Q: What chemical problem does this site pose for a binder?

A: The target, a cupin domain-containing protein from Aquitalea, presents a loop of leucines and polar groups beside strands that mix hydrophobic and charged side chains. The binder, a nanobody, must cover the greasy parts while satisfying the polar ones. All structures and binding effects here are inferred by computation, and none is measured.

Q: I have both sequences, numbered sequentially rather than by an antibody scheme.

Target: MTSITHFSKTVTPVEDRPRADRLLQGNPLRHTWTHYETTDQLLSCGVWACGTGAWRIQFADDKHEFFCVIEGLVRLHDEAGGVVEVGAGEAAVIPAGFVGVFEVVAPVKKYFVVCQMPDRSAA

Starting nanobody: QVQLVETGGGLVQAGGSLRLSCATSGFTSGIFYTGWYRQAPGKERELVASILRETNYNYADSVKGRFTISRDNAKNTISLEMNSLKPDDTAVYYCNIVLISNLGKGNWGQGTQVTVSS

In silico complex, binder last:
């Protein structure tokens, strides 16, 4: 039986903080509500919230994340010196293999979809 | 190879001041981030003060108004001026940099001891 998952359903959030060895500013508490996840765990979706701070990120070679900011402001810093800001009502993708810094400029809440794409390198 | 050497630690009475210095070398990339961290015995390392992209300064609540981080690009040094020191500030202090060319790696010094007596 296949059915629609509405995010209004109550789920218990997972709480965590950025890894100490990656933390650059603050020490924000993060909440993750995972509302939908496929049995193979290749796709997961939900809501994420985080206070102000910044930490280094490194995405696995098969992990992509789409997100849409509900409230707040984030900045994504890349190794070419580029900066992408994403504020309320805006969306972005963090692609597989991305290395950079995730900065929460104002306390953020976002919808997210994380997708694992096996076989990213066909050769 | 990136190297960071902290100096300026020592023993000081409560209410006193110290200036920590971190000499950085072994890289040609610009610095994306610099921070001072501390670790007291039996506690996790904590962020004390930081500069992100040269303009975004941040301080732990416990040190605001007492500590000042600064960076001298010409001398490749990072400083932490610590005033109104308290016994609770006793810890090993570490400097950290993250280079623009390698945001995936933090670079750490070996630390300098600060001991604040009552």
């Amino acid at each position: 039986m296949t059915s629609i998952t509405h995010f209004s359903k109550t789920v218990t959030p997972v709480e965590d903080r950025p890894r100490a060895d990656r933390l650059l500013q603050g020490n924000p508490l993060r909440h993750t509500w995972t509302h939908y996840e496929t049995t193979d765990q290749l796709l997961s979706c939900g809501v994420w919230a985080c206070g102000t701070g910044a930490w280094r990120i490194q995405f696995a070679d098969d992990k992509h994340e789409f997100f849409c900011v509900i409230e707040g402001l984030v900045r994504l810093h890349d190794e070419a010196g580029g900066v992408v800001e994403v504020g309320a009502g805006e969306a972005a993708v963090i692609p597989a293999g991305f290395v950079g810094v995730f900065e929460v400029v104002a306390p953020v809440k976002k919808y997210f979809v994380v997708c694992q794409m096996p076989d990213r390198s066909a050769a | 190879q990136v190297q960071l050497v902290e100096t300026g630690g020592g023993l000081v009475q409560a209410g006193g001041s110290l200036r920590l210095s971190c000499a950085t070398s072994g890289f040609t990339s610009g610095i994306f981030y610099t921070g001072w961290y501390r670790q007291a015995p039996g506690k996790e390392r904590e962020l004390v003060a930081s500069i992100l992209r040269e303009t975004n300064y941040n301080y732990a609540d416990s040190v605001k108004g007492r500590f000042t981080i600064s960076r001298d690009n010409a001398k490749n040094t990072i400083s932490l001026e610590m005033n109104s020191l308290k016994p609770d500030d006793t810890a090993v202090y570490y400097c950290n940099i993250v280079l623009i060319s390698n945001l995936g790696k933090g670079n750490w010094g070996q630390g300098t001891q600060v001991t604040v007596s009552s």

The first mutant combines F32M, N56Y and G106F. What do the original residues touch?

A: Binder Phe32 rests on target His77 and Val101, Asn56 hydrogen-bonds to target Gln25, and Gly106 grazes target Arg56. The mutant underperforms in silico and has no reliable pose. Losing Asn56's polar side chain may matter, but the mutations cannot be separated.

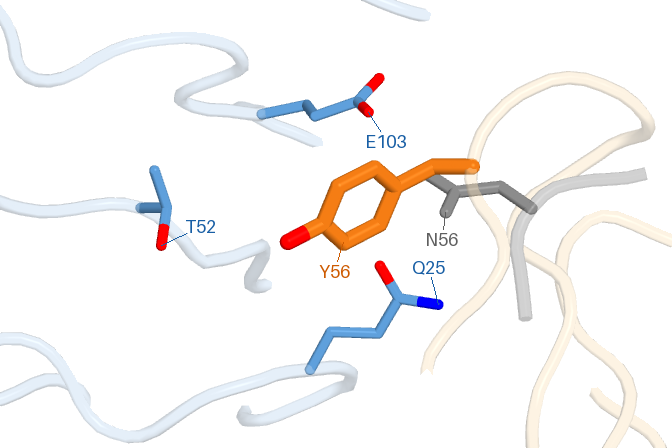
N56Y near target Gln25, Thr52 and Glu103, with the old side chain gray, the new one orange and target residues blue. In every panel, a dashed line is a polar contact in that particular model; some don't hold up in repeat predictions, and the text doesn't count them.

Q: What about S50I, in CDR2?

A: Binder Ser50 hydrogen-bonds to target Gln25. Predicted affinity is far lower, and the pose is uncertain. Isoleucine cannot make that bond, and its bulk probably crowds the loop.

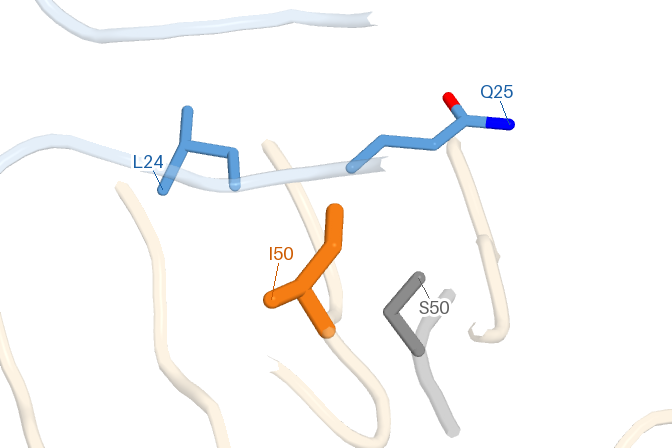
S50I beside target Leu24 and Gln25.

Q: And S50H with N96M and L103Y?

A: Besides Ser50, this replaces Asn96, which brushes target Leu24, and Leu103, which nestles against target His77, Asp78, Glu79, Gly100 and Val101. The combination is predicted to destabilize the complex greatly. No dependable pose emerges, though larger side chains at 50 or 103 could plausibly clash.

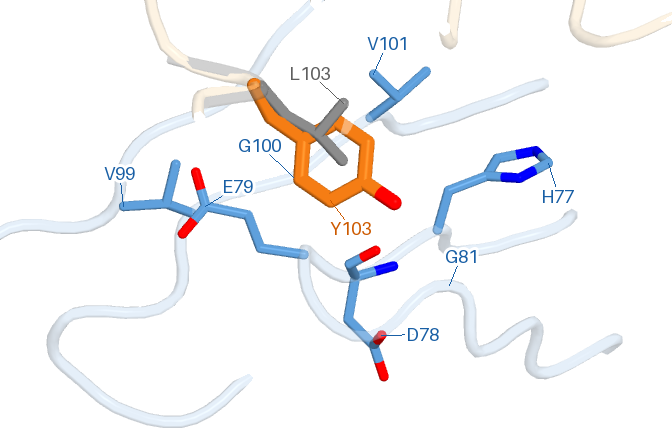
L103Y, overlaid on the incumbent's pose, among target His77, Asp78, Glu79, Val99, Gly100 and Val101.

Q: How do Y33P, L52I and R53K fare together?

A: Binder Tyr33 lies against target Leu24 and hydrogen-bonds to its backbone, Leu52 contacts target Gln25 and Glu103, and Arg53 leans on target His77. Predicted affinity decreases sharply, with no trustworthy placement. Proline might distort CDR1, but any of the three could be responsible.

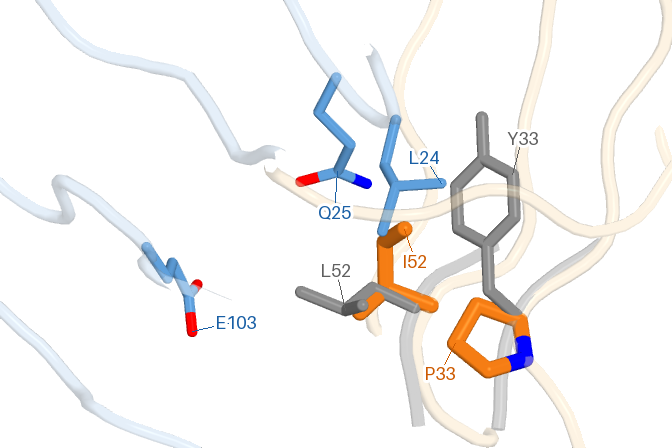
L52I and Y33P, overlaid on the incumbent's pose, near target Leu24, Gln25 and Glu103.

Q: What of F32L, V98T and N102I?

A: Binder Phe32 covers target His77 and Val101, Val98 sits against target Arg56, and Asn102 skims target Glu79. The set is computed to be highly unfavorable, and its pose is doubtful. Losing a ring at 32 and adding polarity at 98 may both weaken packing.

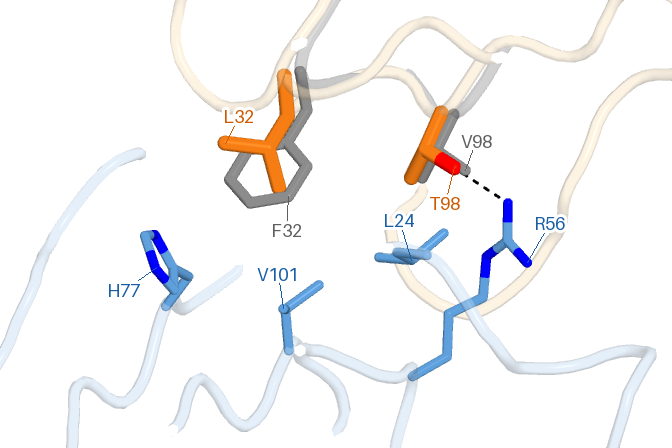
F32L and V98T with target Leu24, Arg56, His77 and Val101.

Q: And F32V alone?

A: This removes only the ring over target His77 and Val101. Predicted affinity is lower, again without a credible pose. Valine is probably too short to cover both residues.

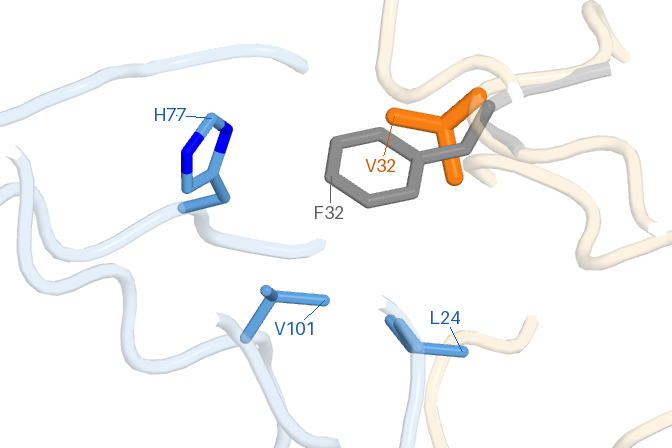
F32V near target Leu24, His77 and Val101.

Q: What does N58Y do?

A: Binder Asn58, in CDR2, rests against target Gln25. The mutant outperforms the incumbent in silico by a wide margin and replaces it. Tyr58 contacts both Gln25 and Gly26. Glycine leaves the backbone exposed, which likely suits a flat ring.

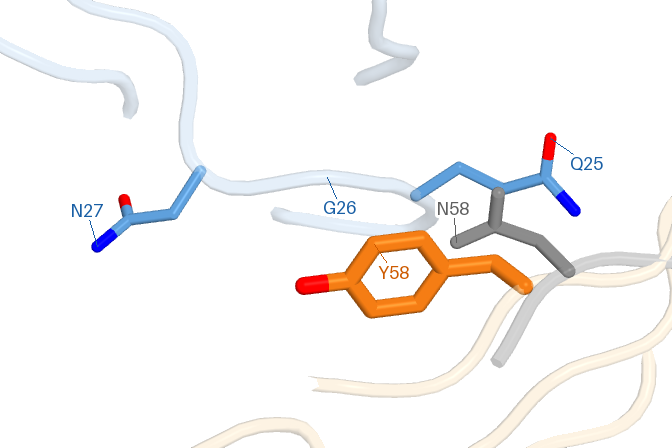
N58Y beside target Gln25, Gly26 and Asn27.

Q: On that background, what about L52M, Y58I and K105R?

A: Binder Leu52 touches target Gln25 and Glu103, Tyr58 covers Gln25 and Gly26, and Lys105 grazes target Arg56. Predicted affinity decreases steeply. Met52 adds contact with target Ala54 and Arg105 stays peripheral, but Ile58 misses Gly26. Hydrogen bonds from binder Ser50 to the target's Leu24 backbone and from Asn56 to target Glu103 also vanish. The lost ring is a plausible cause, though it is not isolated.

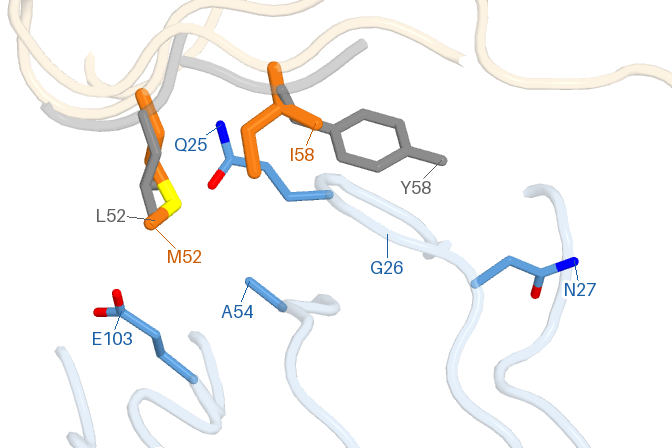
L52M and Y58I with target Gln25, Gly26, Asn27, Ala54 and Glu103.

Q: And I100V, in CDR3?

A: Binder Ile100 only brushes target Glu79. Predicted affinity is essentially unchanged, so the incumbent stays. Valine is just as marginal, suggesting the deleted carbon does little.

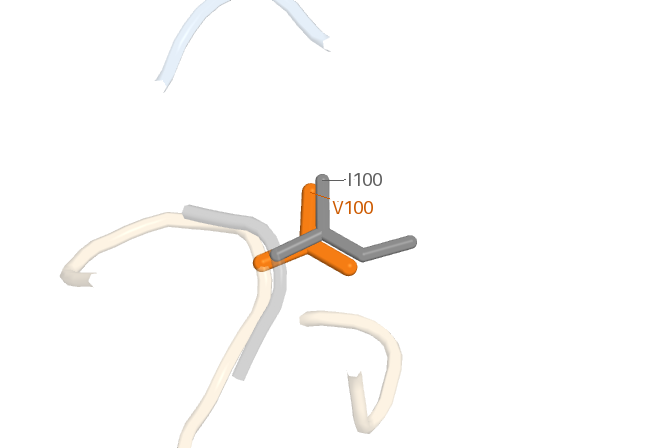
I100V, with no target residue near enough to draw.

Q: What happens with N102D?

A: Binder Asn102 makes glancing contact with target Glu79. The mutation is computed to be roughly neutral and is not kept. Asp102 puts a negative charge near that glutamate, but water may screen the repulsion at this edge.

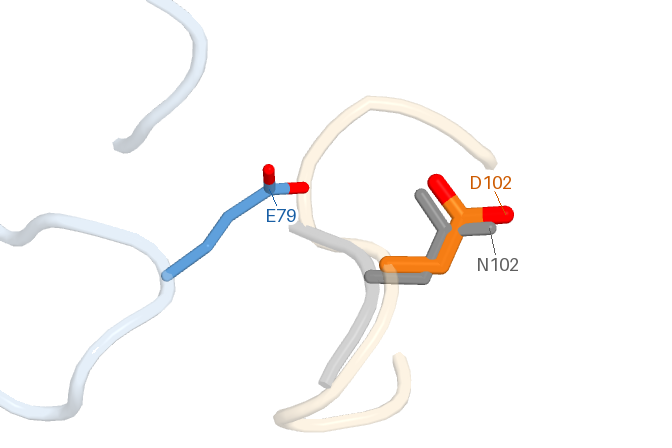
N102D beside target Glu79.

Q: And N102D together with R53Q and S101K?

A: Binder Arg53 leans on target His77, while Ser101 and Asn102 skim target Glu79. The trio is predicted to stabilize the complex, and all three are carried forward. Gln53 hardly reaches His77, Lys101 only grazes Glu79, and Asp102 still sits near a like charge. Lysine might offset the acids, but the contacts do not explain the gain.

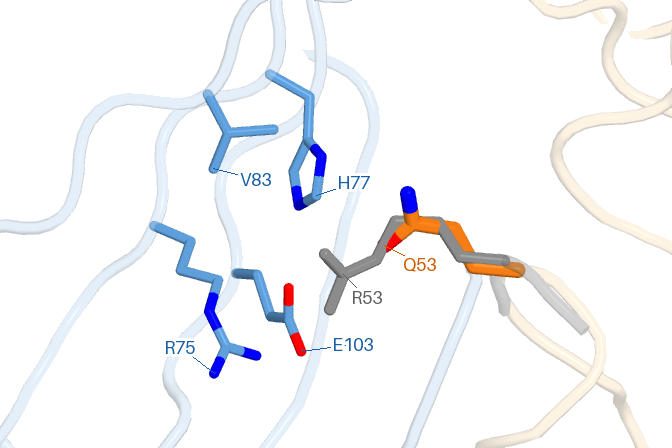
R53Q near target Arg75, His77, Val83 and Glu103.

Q: What about Y33A?

A: Binder Tyr33 in the starting design both packs against target Leu24 and bonds to its backbone, and the incumbent retains this tyrosine. Predicted affinity increases, making this the new incumbent. Ala33 keeps the packing without the bond, and binder Phe32 now reaches Leu24, although Leu52 leaves target Gln25. Removing bulk probably lets CDR1 settle closer.

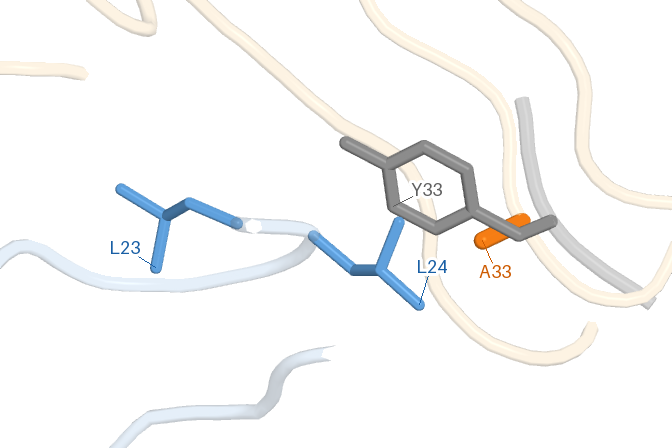
Y33A beside target Leu23 and Leu24.

Q: How does I100G compare?

A: Binder Ile100 remains at the fringe, by target Glu79. The mutant performs about equally in silico and is set aside. Gly100 grazes target Asp78 and Glu79. Binder Leu52 regains target Gln25, while Asn56 loses a hydrogen bond to it, Tyr58 loses its packing there, and Gly104 loses its bond to Glu79. These shifts have no evident net cost.

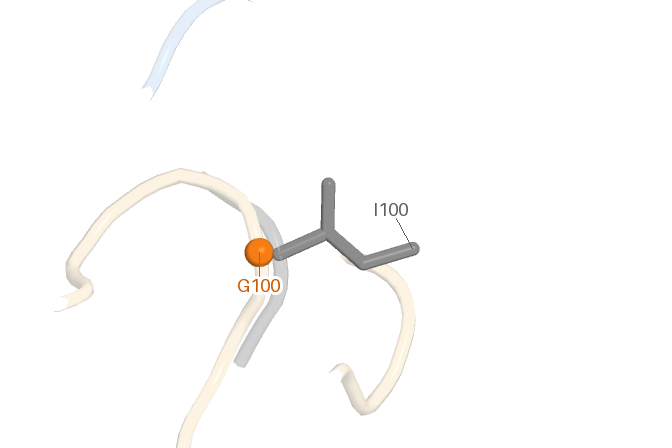
I100G, with no target residue within drawing range.

Q: And F32Y, Y57T and L103K?

A: Binder Phe32 spans target Leu24, His77 and Val101, and Tyr57 brushes target Gln25. Leu103 fills the patch between target His77 and Val101, its backbone bonding to Glu79. The mutant underperforms in silico. Tyr32 adds a hydrogen bond to His77, Thr57 stays marginal, and binder Leu47 gains target Leu24. Lys103 bonds to Asp78's backbone and keeps the Glu79 bond, but packs only against Gly100 and Val101. Binder Ser50 loses its Gln25 bond, and Leu52 leaves target Glu103. The new bonds apparently fail to repay these losses.

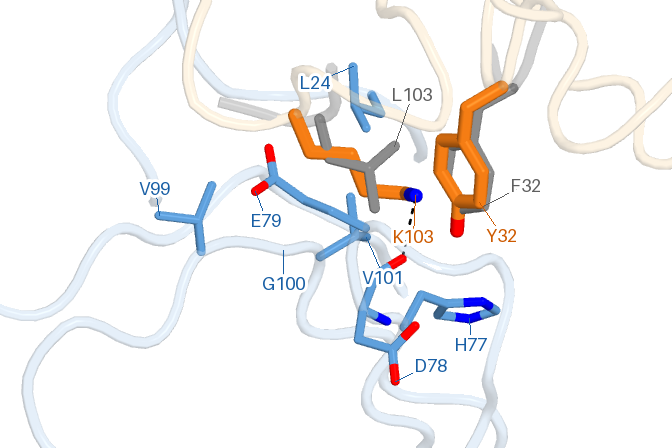
L103K and F32Y with target Leu24, His77, Asp78, Glu79, Val99, Gly100 and Val101.

Q: What about I100L?

A: Binder Ile100 has only its light touch on target Glu79. Predicted affinity holds about level, and the incumbent stands. Leucine touches just as lightly, while binder Leu52 regains target Gln25. Position 100 seems too peripheral for shape to matter.

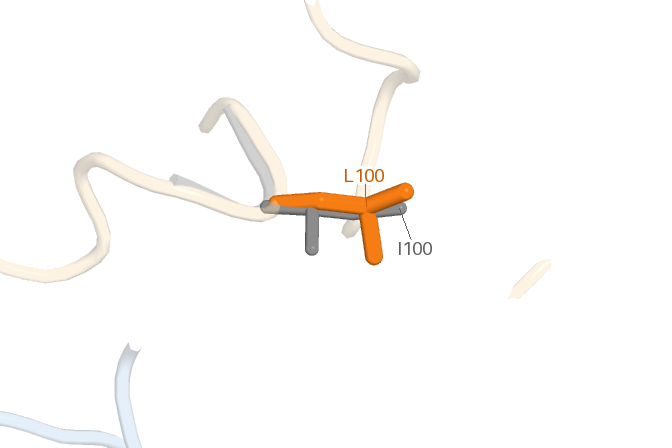
I100L, with no target residue close enough to show.

Q: Which design is best overall?

A: The one carrying Y33A, R53Q, N58Y, S101K and N102D. Its predicted affinity is far higher than the starting design's, and its interface is modelled with confidence.

Final nanobody: QVQLVETGGGLVQAGGSLRLSCATSGFTSGIFATGWYRQAPGKERELVASILQETNYYYADSVKGRFTISRDNAKNTISLEMNSLKPDDTAVYYCNIVLIKDLGKGNWGQGTQVTVSS

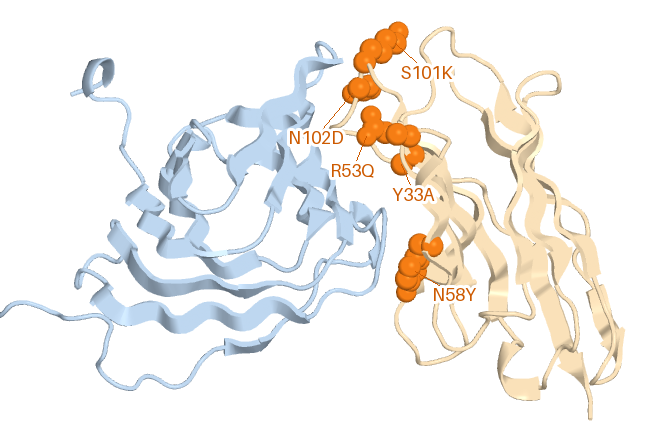
The final complex, with the target pale blue, the binder pale orange and side chains changed from the start as orange spheres.

Q: So what does this target want from a binder?

A: Along the target's Leu23 to Gly26 loop, the predictions favor an aromatic ring at binder position 58, a small side chain such as alanine at 33, and a small hydrogen-bonding serine at 50. Binder Asn56 also bonds to target Gln25, and framework Tyr37 to the backbone of target Leu23.

Over target His77 and Val101, they favor keeping binder Phe32 and Leu103, though the evidence for Leu103 comes only from combined mutations. Binder Val98 and the Gly104 backbone hold target Arg56, while positions 100 and 102 tolerate the single substitutions tried.

The predictions disfavor a bulky hydrophobe at 50, shrinking Phe32 and, less certainly, trading close packing for extra hydrogen bonds.